The starting design is a 63-residue minibinder set against a DJ-1/PfpI family protein from Pseudomonadota.

Target sequence: MQLDGKTIAILIAPRGTEDVEFVRPAQALTEAGAKVVAVSLEAGTAETVNQDLDPGSRHPVDATVSDVSASGFDGLVIPGGTVGADKIRGSAEAVAFVRGFFEAGKPVAAICHGPWALVEAGVLEGAG

Starting binder: MTYIAKLSSGGLLFAAAFDDDDYESYLEVRERLEDDPDAEFFESDEPAPEAAVLALMDWLARR

This is the structural model for those sequences.
């Protein structure tokens, strides 16, 4: 498969990540042969939302940002969801995890509000 | 319609994808990047989650 041997992190907030922006990337990457790891701010189960306001689904957390670094992954996906993205960008450990991908030259894909973490990581500072 | 901002230069490899409902967020990212000669902006018929993943997979397949 196209991504055999690759390991991809998908960030998921403890609450507030947009469900389809987590589920669809995870499905597509898995179907391409990648190992997908759900990385969150805390262990346990993450609760997603639909359309920012409606309860979504529950997803197990595979690792936390305090326990992993970009060196363990080939790429990163950052889903949106206003509440979820706000929690992620407010975590210094999550921002450091994201910054590590850029420092290692590894690809990052962000969806909707997911780029807020990129702003906090300093990647977009050139725009002012 | 999906709006995409990509930057692929010097060790920075990222794509951000936005649905029509998030157009203002797209503009915020675009304004930060539009002076960068290596930034690209375009539209896609793929939904934003799929468009973002396709960009990621394209980079990973080339490595």
């Amino acid at each position: 498969m196209q991504l055999d041997g690759k390991t991809i992190a998908i960030l998921i907030a403890p609450r507030g990540t947009e469900d389809v922006e987590f589920v669809r990337p995870a499905q597509a990457l898995t179907e391409a042969g990648a190992k997908v790891v759900a990385v969150s701010l805390e262990a346990g189960t993450a609760e997603t939302v639909n359309q920012d306001l409606d309860p979504g689904s529950r997803h197990p957390v595979d690792a936390t940002v305090s326990d992993v670094s970009a060196s363990g992954f080939d790429g990163l996906v950052i889903p949106g969801g206003t509440v979820g993205a706000d929690k992620i960008r407010g975590s210094a450990e999550a921002v450091a995890f994201v910054r590590g991908f850029f420092e290692a030259g590894k690809p990052v894909a962000a969806i909707c509000h997911g780029p807020w973490a990129l702003v906090e990581a300093g990647v977009l500072e050139g725009a002012g | 319609m999906t709006y995409i901002a990509k930057l692929s230069s010097g060790g920075l490899l990222f794509a951000a994808a936005f649905d029509d409902d998030d157009y203002e967020s797209y503009l915020e990212v675009r304004e930060r990047l539009e002076d960068d000669p290596d930034a690209e902006f375009f539209e896609s018929d793929e939904p934003a989650p799929e468009a973002a993943v396709l960009a990621l997979m394209d980079w990973l397949a080339r490595r």

The binder's strand 2 pairs with the target's backbone at V108, A110 and C112. Its helix 1 rests against target P115, V119 and L124, while helix 2 runs from target R24 and P25 toward L3 and I8. All structures and binding outcomes here are computational predictions, and none has been measured. Each design makes one or more swaps in the binder, starting from the best version so far, called the working design.

## Design 1: helix 1

Q: Binder S25 only grazes target H113. What does S25N do?

A: Predicted affinity is about the same, so serine stays. Asparagine brushes target C112, H113 and W116, probably too lightly to matter.

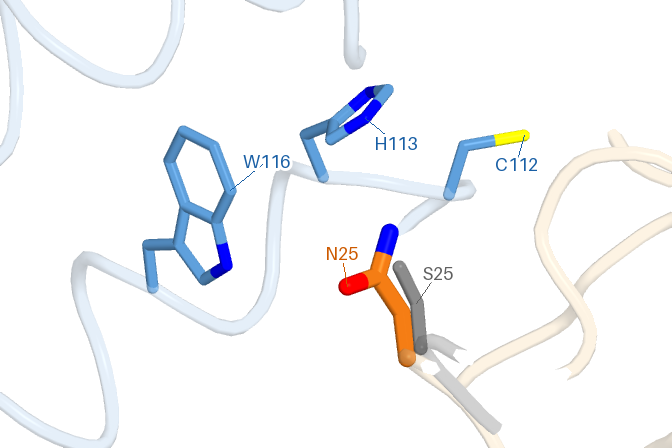
S25N near target C112, H113 and W116, with the old side chain gray, the new one orange and target residues blue. Throughout, dashed lines are the polar contacts of just the one model drawn; the text counts only contacts that most of the models share.

## Design 2: strand 2

Q: Binder F14 lies against target F102, L118 and L124. How does F14D fare?

A: It scores below the working design and is dropped. Aspartate touches target P107 and hydrogen-bonds to the backbone of V108, but the ring's contacts are gone, and binder L13 loses its pairing with target V108. A small, charged side chain seems ill suited to this hydrophobic patch.

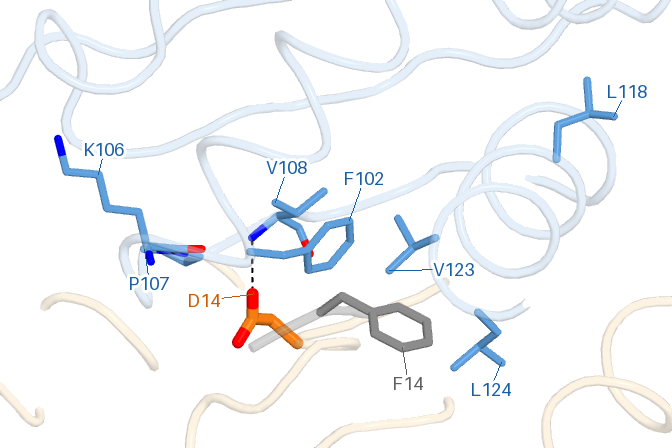
F14D with target residues including F102, P107, V108, L118 and L124.

## Design 3: helix 2

Q: Binder A55 has no steady contact with the target. Does A55L matter?

A: The swap is predicted to strengthen binding, and this becomes the working design. Leucine makes no steady contact either, but binder M57 now reaches target L3 and A28. The effect is presumably indirect, perhaps through how helix 2 settles against the rest of the binder.

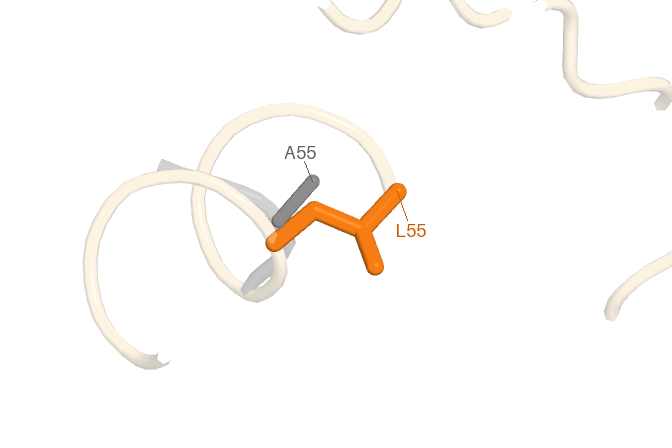
A55L, with no target residue close enough to be drawn.

## Design 4: both helices

Q: Binder S25 brushes target C112 and H113, V29 sits against target P115 and L124, and L56 rests on target P107. What comes of S25H, V29N and L56F together?

A: Predicted affinity is far lower, and none is kept. Histidine hydrogen-bonds to target H113, asparagine keeps P115 but loses L124, and phenylalanine presses into a broad patch including I8, L29, V77 and A109. The ring may crowd that patch, or asparagine may be too polar for its site; the effects cannot be separated.

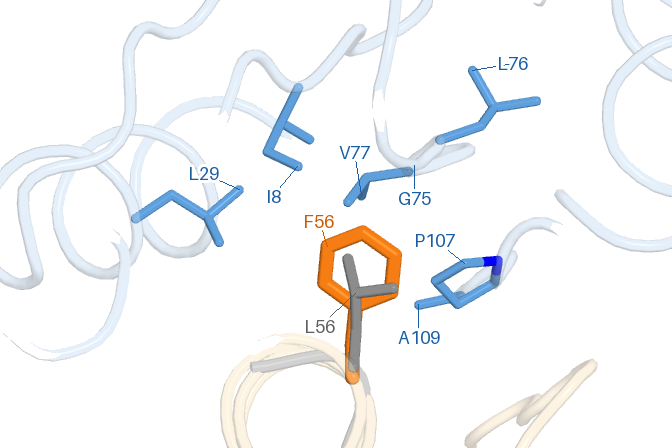
L56F among target I8, L29, G75, L76, V77, P107 and A109.

## Design 5: strand 2 and helix 2

Q: Binder F14 covers target F102, L118 and L124, A15 pairs with the backbone of target V108 and A110, and M57 touches target L3, A28 and L29. What about F14Y, A15N and M57S?

A: This is a poorer predicted binder, so it is set aside. Tyrosine keeps the ring's contacts and adds target V108, and asparagine keeps the pairing and adds A109. Serine only skims target Q2, L3 and L29. Losing methionine's packing is a plausible cause, though all three swaps add polarity to hydrophobic surroundings.

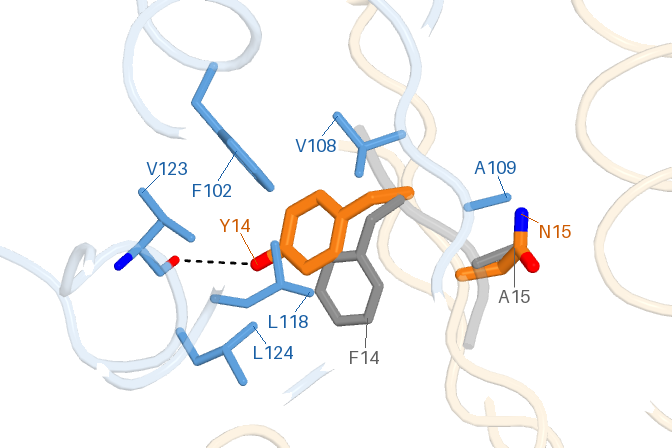
F14Y and A15N with target residues including F102, V108, A109 and L124.

## Design 6: helix 1

Q: Binder L33 makes only light contact with target L124. What happens with L33Y?

A: It is predicted to weaken binding, and leucine stays. Tyrosine meets target W116 and hydrogen-bonds to E120. Meanwhile binder F14 lets go of target L118 and L124, and binder F18 leaves target P115. The larger ring appears to win its contacts by displacing more useful ones.

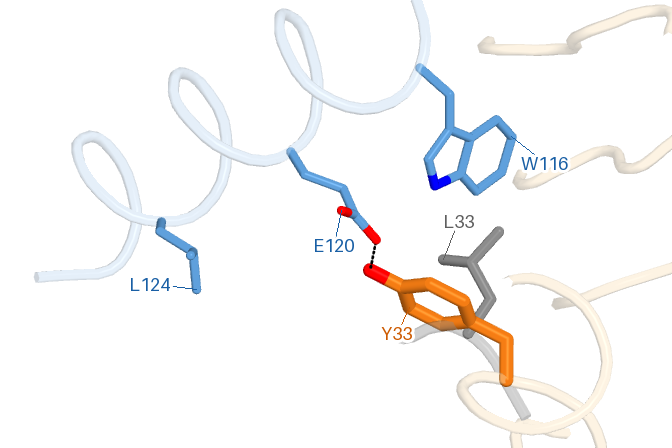
L33Y with target W116, E120 and L124.

## Design 7: helix 1

Q: Binder S25 lies just within reach of target C112 and H113. What does S25D bring?

A: The design scores level with the working one, which stands. Aspartate hydrogen-bonds to target W116, but that bond may only repay the cost of taking water away from a charged group.

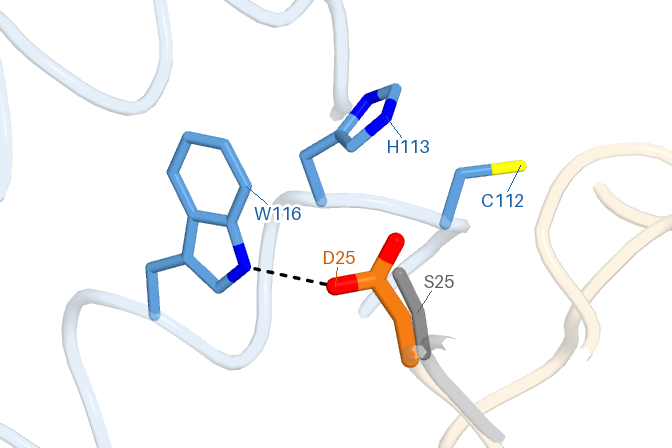
S25D near target C112, H113 and W116.

## Design 8: strand, loop and helix

Q: Binder A17 pairs with the backbone of target A110 and C112, loop residue D22 touches target C112, and L56 rests on target P107. How do A17I, D22V and L56A fare?

A: They score far below the working design and are discarded. Isoleucine keeps the pairing and valine adds target H113, but alanine leaves P107 and only brushes target L29. Both helices also shed contacts, with target P115, P25 and R24. Less bulk at 56 or more at 17 could be shifting the fit.

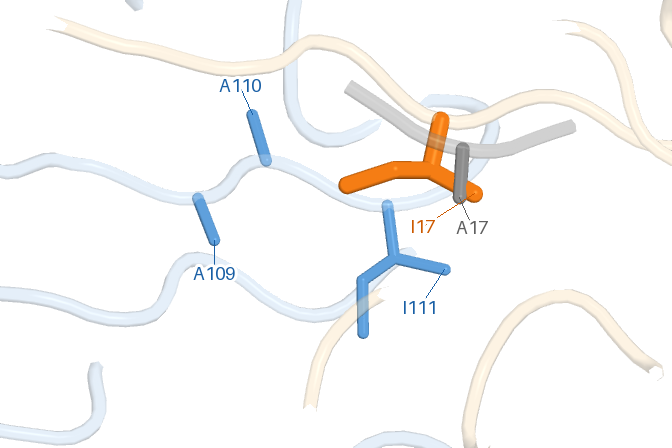
A17I beside target A109, A110 and I111.

## Design 9: helix 2 and its approach

Q: Binder P47, in a loop, grazes target R24, P49 sits against target E21 and P25, and M57 touches target L3, A28 and L29. What follows from P47W, P49H and M57Y?

A: Predicted affinity is lower, and the working design stays. Tryptophan finds no steady partner, histidine adds target R24, and tyrosine trades target A28 and L29 for Q2 and A32. Binder E50 stops packing against target R24. Helix 2 may seat less well with these rings, though no single swap can be blamed.

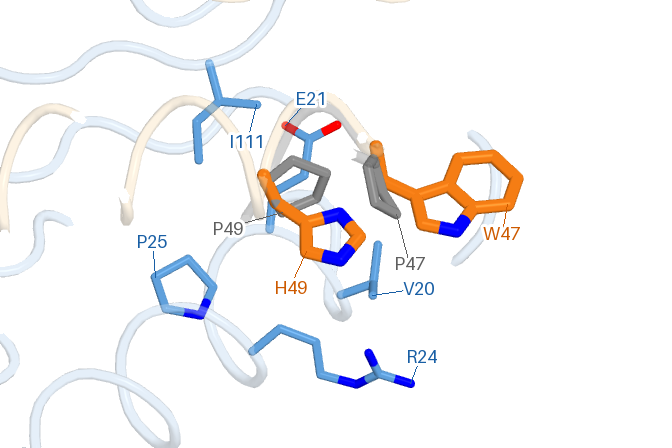
P49H and P47W near target V20, E21, R24, P25 and I111.

## Design 10: two strands and helix 2

Q: Three binder residues touch the target only lightly: L7 at target A127, A16 at target A110 and P115, and A52 at target A109, A110 and I111. What do L7H, A16L and A52K do?

A: The result is a far poorer predicted binder and is abandoned. The prediction cannot place it confidently on the target, so there are no contacts to interpret. One guess is that the two alanines occupy tight spaces, where leucine's bulk or lysine's charge is hard to accommodate.

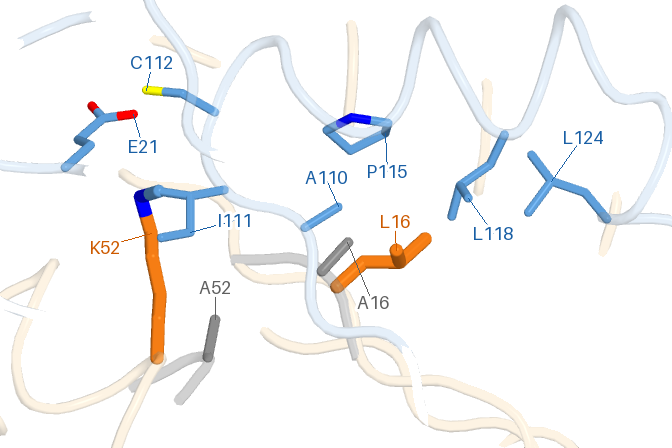
A52K and A16L with target residues including A110, I111, P115 and L118.

## Design 11: strand 2 and two loops

Q: Binder A15 pairs with the backbone of target V108 and A110, D22 touches target C112, and E46 has no steady contact. What comes of A15V, D22T and E46L?

A: Together they score above the working design, and all three are carried forward. Valine keeps the pairing and packs against target A109, threonine adds H113, and leucine stays clear of the target. Valine's preference for strands may help, as may removing an acid near target E21, although binder D19 now sits close to that glutamate. Similar added contacts appear in designs 5 and 8, so contacts alone do not explain the gain, and no one swap earns the credit.

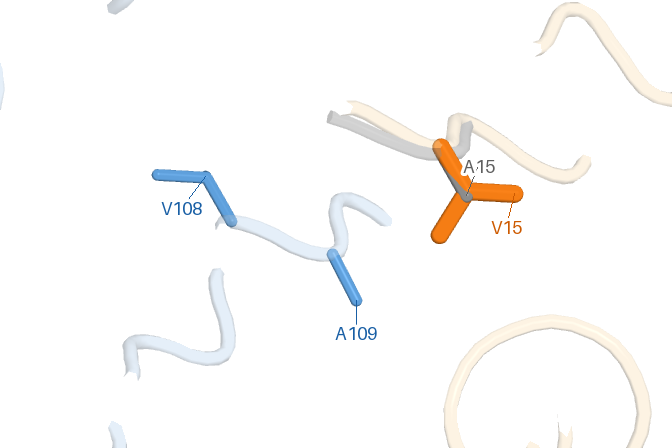
A15V beside target V108 and A109.

## Design 12: strand 2 and helix 2

Q: Binder A16 skims target A110 and P115, P49 lies against target E21, P25 and I111, and D58 has no steady contact. What about A16I, P49A and D58E?

A: The combination is predicted to weaken binding and is not kept. Isoleucine packs against target A110, P115, L118 and L124, alanine loses I111, and glutamate finds no steady partner. Binder V29 and R32 both come off target L124, and V29 also leaves P115, suggesting that helix 1 is pushed aside.

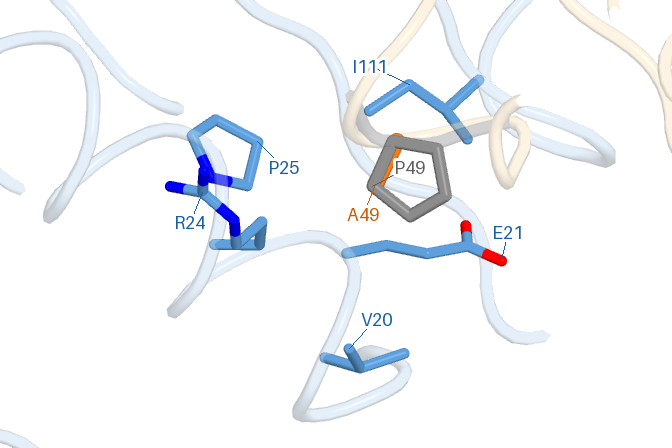
P49A near target V20, E21, R24, P25 and I111.

## Design 13: strand 2

Q: Starting from binder A16 and its light touch on target A110 and P115, what does A16I do alone?

A: It too gives a poorer predicted binder, so alanine remains. Isoleucine makes the same contacts as before, while binder V29 again loses target P115 and L124, and binder R32 loses target V119. This swap is enough to do harm, probably by competing with helix 1 for the same surface.

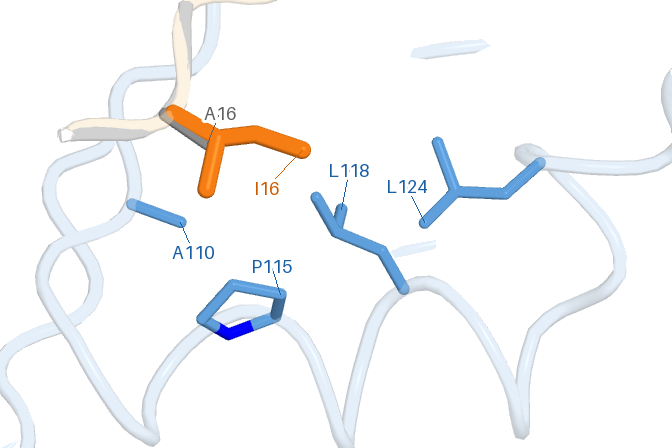
A16I against target A110, P115, L118 and L124.

## Design 14: helix 1

Q: In the present working design, binder S25 brushes target C112, H113 and W116. How does S25D fare here?

A: Predicted affinity is essentially unchanged, and serine is retained. The hydrogen bond to target W116 forms again, and again seems to bring no net benefit.

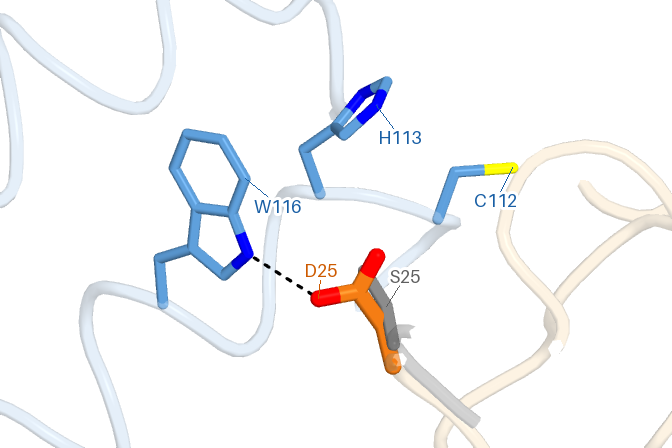
S25D beside target C112, H113 and W116.

## Design 15: strand 2 and helix 2

Q: Binder L12 rests on target F102 and G105, A16 skims target A110 and P115, and P49 touches target E21, P25 and I111. What do L12K, A16I and P49A give?

A: The design scores below the working one and is dropped. Lysine keeps target G105 but trades packing on F102 for a hydrogen bond to its backbone, and alanine loses I111. Isoleucine again occupies target P115 and L124 as binder V29 leaves them. Since A16I hurts by itself, this says little about the other two swaps.

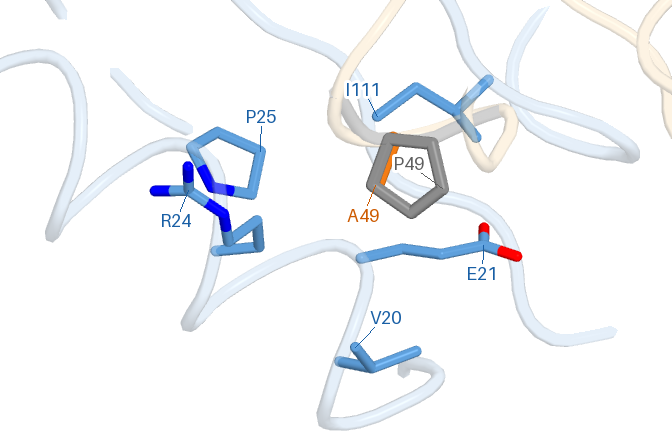
P49A with target V20, E21, R24, P25 and I111.

## Design 16: strand 2 and helix 2

Q: Binder L13 touches target P107 and pairs with V108, A48 grazes target I111 and C112, and L60 nestles against target I8, D74 and P107. What happens with L13M, A48L and L60R?

A: Predicted affinity is far lower, and the swaps are rejected. No reliable placement on the target emerges, so any reason is tentative. Arginine might suit nearby target D74, but it would bring charge into a largely hydrophobic site, and leucine at 48 may lack room.

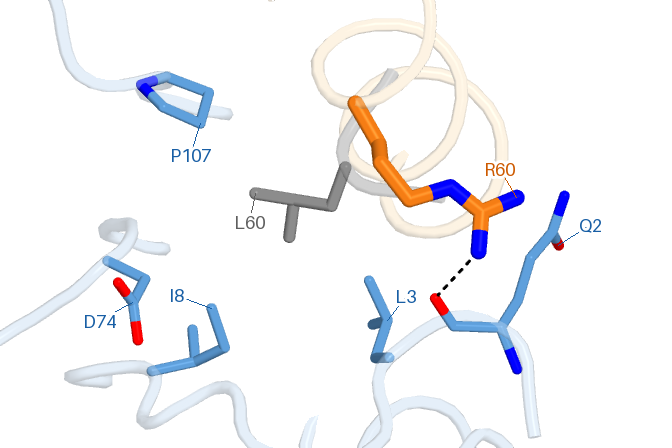
L60R near target Q2, L3, I8, D74 and P107.

## What the target wants

The best overall is design 11, which carries A15V, D22T, E46L and A55L. It is a far better predicted binder than the start, and its interface is modelled with confidence.

Final binder: MTYIAKLSSGGLLFVAAFDDDTYESYLEVRERLEDDPDAEFFESDLPAPEAAVLLLMDWLARR

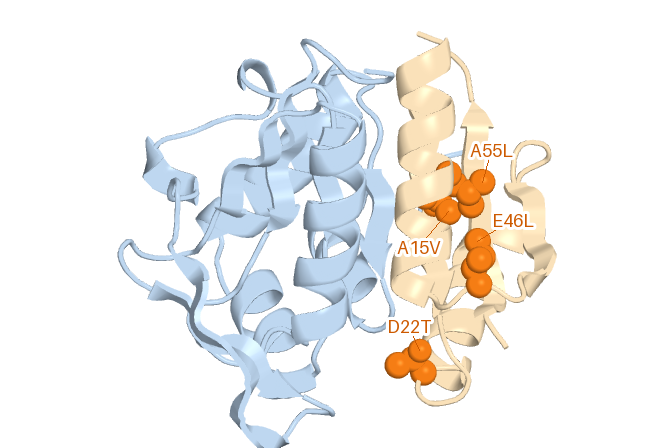
The final complex, with the target pale blue, the binder pale orange and side chains that differ from the start as orange spheres.

The predictions favor a binder strand that pairs through positions 13, 15 and 17 with target V108, A110 and C112. Along it, position 14 suits a hydrophobic ring against target F102, L118 and L124. Position 16 is best left as alanine, apparently making room for binder V29 on target P115 and L124.

On helix 2, the favored design keeps binder P49 against target P25 and a salt bridge from binder E50 to target R24. Flexible hydrophobic side chains follow: binder L56 and L60 by target P107, and binder M57 against target L3, A28 and L29. Swaps at 56, 57 and 60 are tested only in combination, so that preference is less certain. Leucine at 55 helps without steady target contact, while V15, T22 and L46 are supported as a group.

The predictions argue against aspartate at 14, isoleucine at 16 and tyrosine at 33, and are indifferent among serine, asparagine and aspartate at 25. Above all, they discourage adding a contact at the expense of hydrophobic packing already in place.